Substitutions in a nanobody against an NlpC/P60 domain protein

The target is an NlpC/P60 domain-containing protein from Selenomonadales, possibly a single domain of it: MINLNDLIGIPFKDGGRDLTGIDCWGLSCEVFSRYGITLPDYHISAMDTAKIGQQMIESECEWLEVTAPLPVPCLVVIRLACGSWANHVGVYIGSGKFIHAYSASGVCITRTYDPGWKNKIIGYYVPKG

The starting binder is a 120-residue nanobody (VHH): EVQLVESGGGLVQAGGSLRLSCAASGFTVSDHRMYWYRQAPGKEREWVAAISSSGRTAYADSVKGRFTISRDNSKNTVYLQMNSLKPEDTAVYYCNVKVIDSDLDVYEYWGQGTQVTVSS

Co-folded model of the target and the binder:
């Protein structure tokens, strides 16, 4: 029922918040919004996306970790293998898949068990009401 | 069944214009991000232009200012207006879309292509 087709292939743009270029946080906000959920305002607009995971960890009341069976949507928190902090997010959309804006590919859907990604996933989170 | 059918290609003198069409069926073009690509002989297929669901456009540097992507939602059709054509624009032009299925897999669809030949 939720249409995500128009998001696929949007190019990655650090700080991007629209359909001409979007980053991993901007995409996550858009997807959650389509599910009727407004993500918390962390004042991370125009932000350093490398700090998203740090912001979530340091926030005392904003996110709850979830385990299988995963709810839809939930945030997928990822540590990229570039030596950076936990610095990438996507949104679990069911069927073992998450949608995310990744710098090398733009907006795409990736399986949570994909060998290139499964060991980089730190956890799954839902916003606390 | 998703199908994309390109038309409007042909032979044109350098400096001339052509308008390509991509008639789509099996999905609604305004719900998707639509693309034009091209492939010259012996070269890899390269991106040319894109139009978003909201109608915003993007172009490869090599065609910026000369090509315009547009669509007509009532005809479920995407267009590529090509002006100031150069011999290096000679290629087969392809329409492209990515569609998410009910299992959340992404499938990529291509048209058959339409040949554009720009003579000097």
């Amino acid at each position: 029922m939720i249409n995500l087709n128009d998001l696929i292939g949007i190019p990655f743009k650090d700080g991007g918040r629209d359909l001409t270029g979007i980053d991993c946080w901007g995409l996550s906000c858009e997807v959650f919004s389509r599910y009727g959920i407004t993500l918390p305002d962390y004042h991370i607009s125009a932000m350093d996306t490398a700090k998203i995971g740090q912001q979530m960890i340091e926030s005392e009341c904003e996110w709850l970790e979830v385990t299988a069976p995963l709810p839809v949507p939930c945030l997928v928190v990822i540590r990229l293998a570039c030596g950076s902090w936990a610095n990438h997010v996507g949104v679990y959309i069911g069927s073992g898949k998450f949608i995310h804006a990744y710098s090398a590919s733009g907006v795409c859907i990736t399986r949570t068990y994909d060998p290139g990604w499964k060991n980089k996933i730190i956890g799954y989170y839902v916003p606390k009401g | 069944e998703v199908q994309l059918v390109e038309s409007g290609g042909g032979l044109v003198q350098a400096g001339g214009s052509l308008r390509l069409s991509c008639a789509a069926s099996g999905f609604t073009v305004s719900d998707h991000r639509m693309y034009w690509y091209r492939q010259a002989p012996g070269k890899e297929r390269e991106w040319v232009a894109a139009i978003s669901s909201s109608g915003r456009t993007a172009y490869a540097d090599s065609v910026k200012g000369r090509f315009t992507i547009s669509r007509d939602n009532s005809k479920n059709t995407v267009y590529l207006q090509m002006n100031s054509l150069k011999p290096e624009d000679t290629a087969v032009y392809y329409c492209n879309v990515k569609v998410i299925d009910s299992d959340l897999d992404v499938y990529e669809y291509w048209g058959q292509g339409t040949q554009v030949t720009v003579s000097s």

Residues are numbered sequentially along each chain, without an antibody numbering scheme. The site spans target residues N3 to P11, D18 to T20, I93 to S95, K97, I109 and R111. The nanobody's CDR1 and CDR2 loops face the first two stretches, while CDR3 reaches from L4, N5 and I8 across to the strands. All structures are computer models, and the effects on binding are estimates that no experiment has checked.

Problem: What does L104W, in the binder's CDR3, do to the starting design?

Solution: L104W is predicted to diminish binding. The leucine rests against target I93 and G94, whereas the tryptophan variant has no reliable modeled pose. A bulky indole may fit this spot poorly, though there are no new contacts to confirm that. The starting design stays.

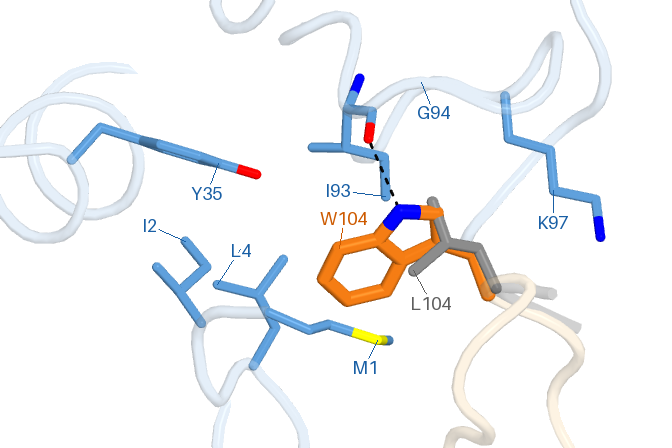
L104W near target L4, I93, G94 and K97, with the old side chain gray, the new one orange and target residues blue. Each close-up shows one of several predicted models, with close polar atoms joined by dashes; the text follows the consensus of the predictions, so the two can differ.

Problem: How does D103G, also in CDR3, affect the design?

Solution: Predicted affinity falls. Binder D103 makes a backbone hydrogen bond to target K97, and with glycine the complex cannot be modeled with confidence. Glycine has the same backbone groups but much more freedom, so it may loosen the loop. The substitution is dropped.

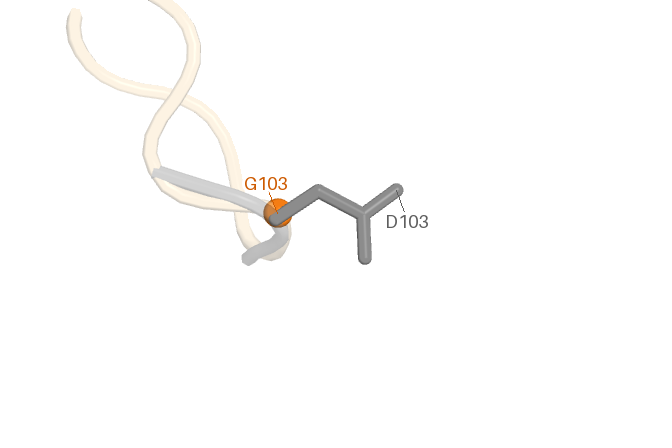
D103G, with no target residue close enough to be drawn.

Problem: What happens with H32Y in CDR1 together with L104F in CDR3?

Solution: This variant is expected to be a weaker binder. Originally H32 lies against target N5 and L104 against I93 and G94, but the variant's placement is uncertain. Both side chains grow, so crowding is plausible, although neither substitution can be singled out. Neither is kept.

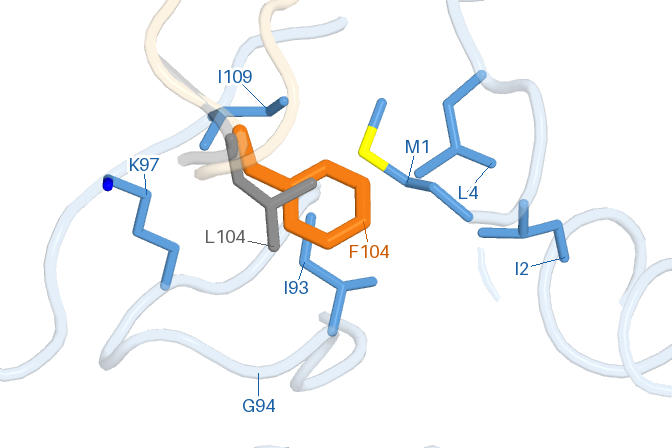
L104F with target L4, I93, G94, K97 and I109.

Problem: What is the effect of I100L in CDR3?

Solution: Predicted affinity is about the same. Like isoleucine, leucine nestles among target L4, N5, I8 and I109 and keeps the backbone hydrogen bond to N5. This largely hydrophobic patch appears to accept either isomer. I100 stays.

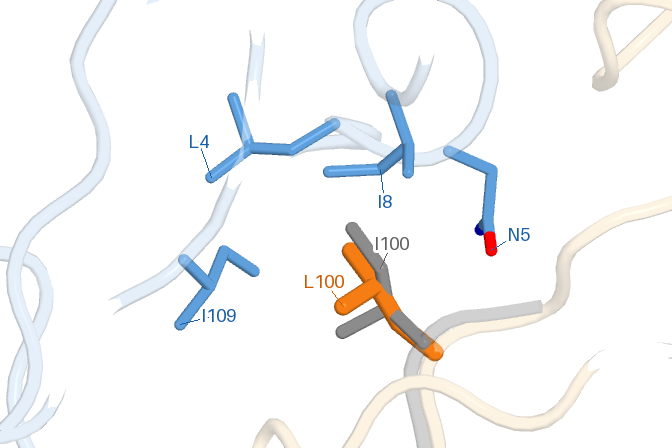
I100L among target L4, N5, I8 and I109.

Problem: How does S54E in CDR2 compare with the starting design?

Solution: S54E is predicted to boost binding. The serine has no consistent contact with the target, while the longer glutamate reaches target L19. Its methylene groups can lie against a leucine while its charge stays in water, which may explain the gain. This becomes the best design so far.

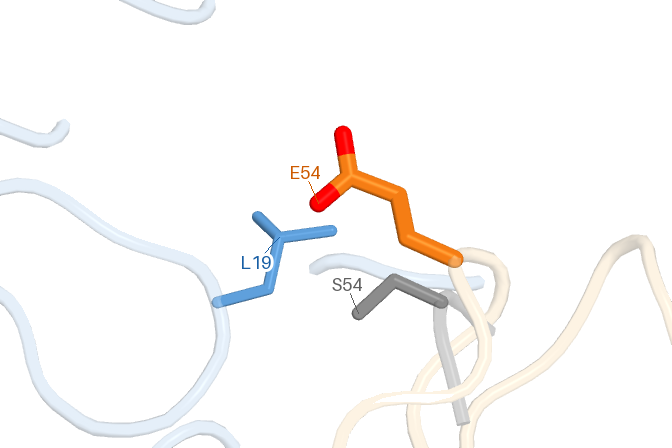
S54E beside target L19.

Problem: What do D31T in CDR1 and E54M in CDR2 do together?

Solution: Predicted affinity falls relative to the S54E design. T31 retains the hydrogen bond between its backbone and that of target D6, and M54 still touches L19. Elsewhere, binder Y35 loses its hydrogen bond to the target G9 backbone, and binder R56 loses a salt bridge with target D18. These losses may account for the decline, but cannot be assigned to either substitution. Both are discarded.

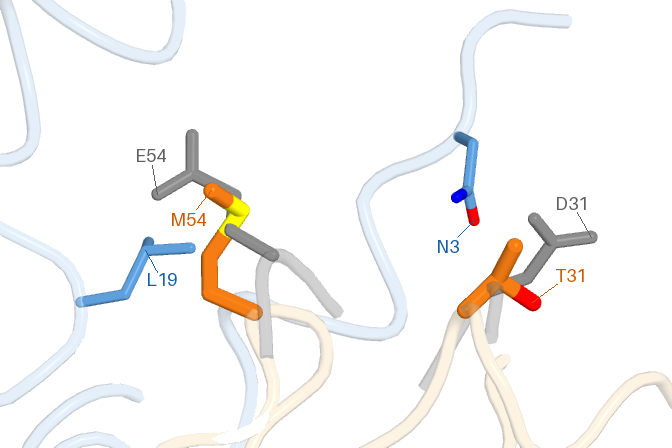
D31T and E54M with target N3 and L19.

Problem: What comes of K98Y in CDR3?

Solution: The variant is expected to be a stronger binder. Both lysine and tyrosine lie against target I8, so the contact partner alone does not explain the difference. An uncharged aromatic ring plausibly covers a hydrophobic side chain better than a flexible, charged lysine does. K98Y joins S54E in the best design so far.

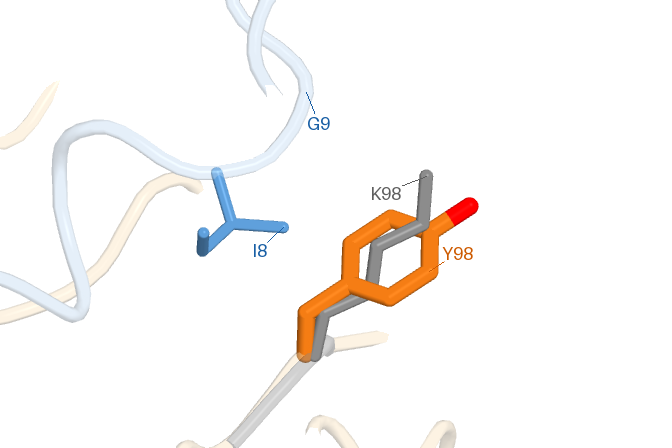
K98Y beside target I8 and G9.

Problem: How does S53L in CDR2 fare?

Solution: Predicted affinity falls sharply. The small serine sits against target D6 and hydrogen-bonds to it, while the leucine variant yields no trustworthy pose. Leucine has no hydroxyl and would put hydrophobic bulk beside a carboxylate, a likely mismatch. S53 is retained.

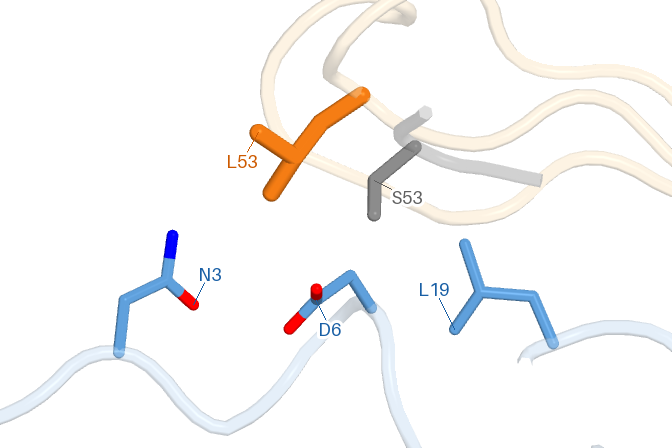
S53L with target N3, D6 and L19.

Problem: What follows from R33T in CDR1 combined with V99Q in CDR3?

Solution: The pair is predicted to diminish binding greatly. R33 contacts target I10 and hydrogen-bonds to the L19 backbone, whereas the shorter threonine touches D6 and bonds to its backbone. Position 99 only grazes target N5 in either form.

Binder A58 gains contact with target L19, and binder Y98 with G9. However, binder Y35 loses its bond to G9, E54 its contact with L19, and R56 its salt bridge with D18. Losing the arginine's reach could cause this rearrangement, though the step does not isolate it. Neither substitution is carried forward.

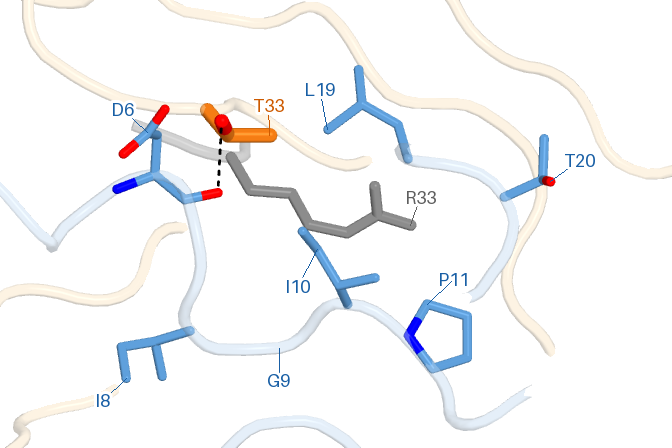
R33T with target D6, G9, I10 and L19.

Problem: What does D103N do in CDR3?

Solution: Predicted affinity is essentially unchanged. Asparagine preserves the backbone hydrogen bond to target K97. Taken with D103G, this suggests that the negative charge is dispensable and that a side chain helps the loop hold its shape. D103 stays.

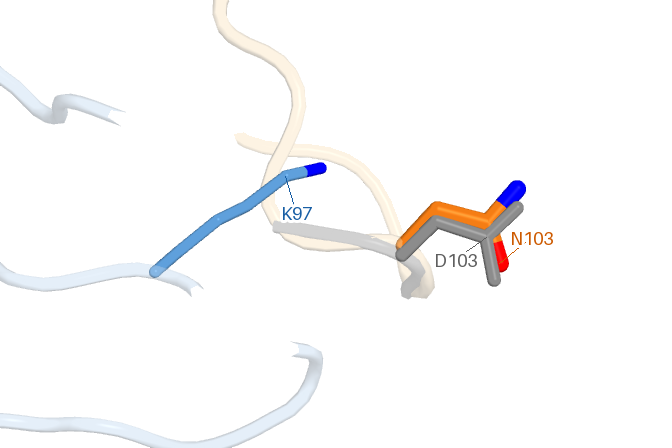
D103N beside target K97.

Problem: How do L104H and D105S, neighbors in CDR3, affect binding?

Solution: This variant is expected to be a much weaker binder. In the best design so far, L104 covers target I93 and G94, and D105 forms salt bridges with target K97 and R111. The variant has no dependable pose. A more polar residue at 104 and the loss of charge at 105 could each contribute. Both substitutions are dropped.

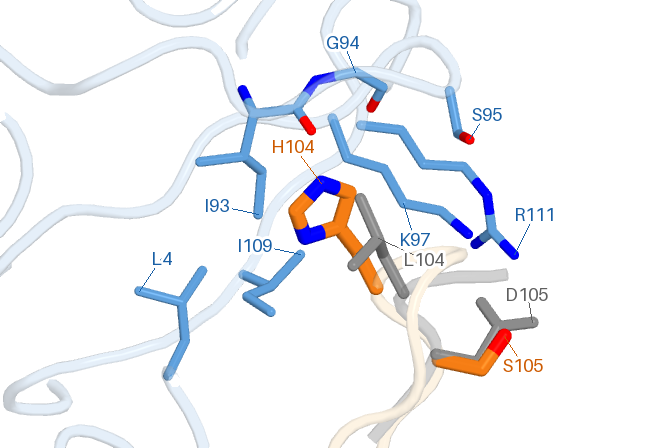
L104H and D105S laid onto the earlier design's pose, with target I93, G94, K97 and R111.

Problem: What is the result of E54G in CDR2?

Solution: E54G is predicted to diminish binding. Glutamate leans on target L19, while glycine, like the original serine, makes no lasting contact. This supports the inference that reach matters here. E54 remains.

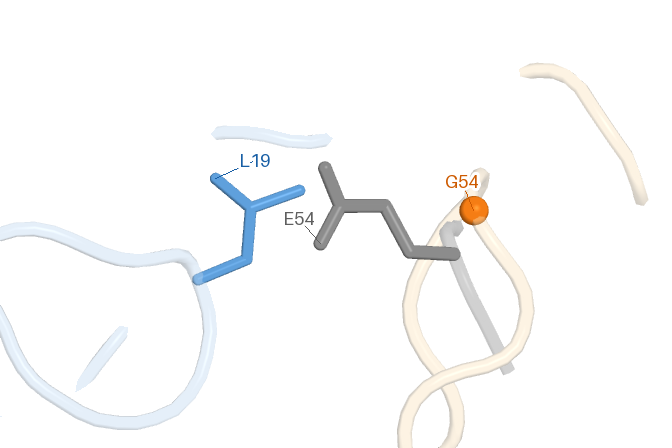
E54G beside target L19.

Problem: How does V106T in CDR3 change the design?

Solution: Predicted affinity drops steeply. Valine sits snugly against target I8 and I109, but threonine only brushes them. The two have nearly the same shape, so the likely cause is a polar hydroxyl replacing a methyl group on a hydrophobic surface. V106 is kept.

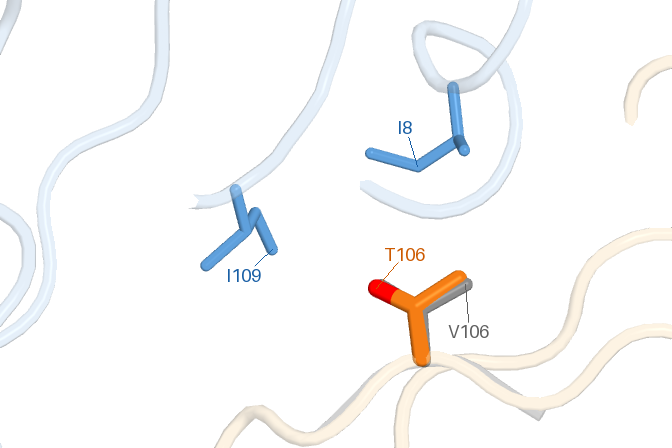
V106T with target I8 and I109.

Problem: What happens with E54Y in CDR2?

Solution: It is expected to be a far weaker binder. Tyrosine touches target L19 just as glutamate does, so the contacts leave the loss unexplained. Reaching L19 appears insufficient, and glutamate's charge or slimmer shape may also matter. E54 stays.

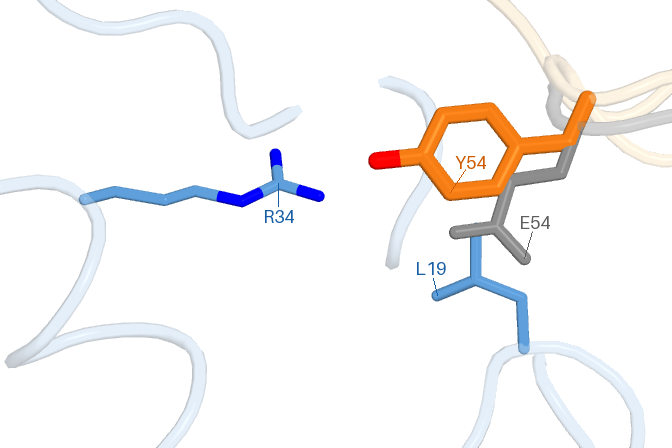
E54Y with target L19 and R34.

Problem: What do D31L and Y35I, both in CDR1, do together?

Solution: Predicted affinity rises. Position 31 keeps a backbone hydrogen bond to target N3 but loses the one to D6. Y35 bonds to the target G9 backbone, whereas I35 has no stable contact. Binder R33 gives up its bond to the L19 backbone and now lies against G9, bonding to that backbone instead. The arginine may compensate for the tyrosine, but the contacts do not clearly explain the gain, and neither substitution earns the credit alone. Both are kept.

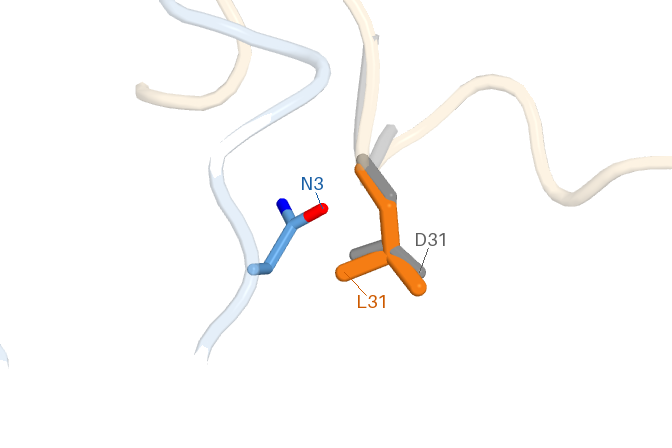
D31L beside target N3.

The best design overall carries D31L, Y35I, S54E and K98Y. Its interface is modeled with confidence, and it is expected to be a much stronger binder than the starting design: EVQLVESGGGLVQAGGSLRLSCAASGFTVSLHRMIWYRQAPGKEREWVAAISSEGRTAYADSVKGRFTISRDNSKNTVYLQMNSLKPEDTAVYYCNVYVIDSDLDVYEYWGQGTQVTVSS

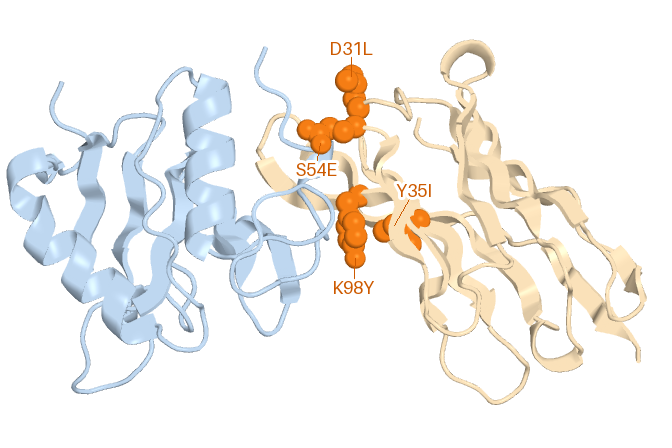
The final complex, with the target pale blue, the binder pale orange and the side chains that differ from the start as orange spheres.

Against this target, the predictions favor hydrophobic cover for the patch around I8 and I109: tyrosine at binder position 98, isoleucine or leucine at 100, and valine at 106. They also favor leucine at 104 against target I93 and G94, and aspartate or asparagine at 103. The best design keeps D105 paired with target K97 and R111.

In CDR1 and CDR2, the predictions favor a small hydrogen-bonding serine at 53 for target D6, glutamate at 54 beside L19, and L31 with I35 as a pair. The best design also retains H32 against target N5, R33 against G9 and I10, and R56 paired with D18, though none is varied alone. The substitutions to avoid, by these estimates, are a polar threonine at 106, a hydrophobic leucine at 53, glycine or tyrosine at 54, glycine at 103 and a bulky tryptophan at 104.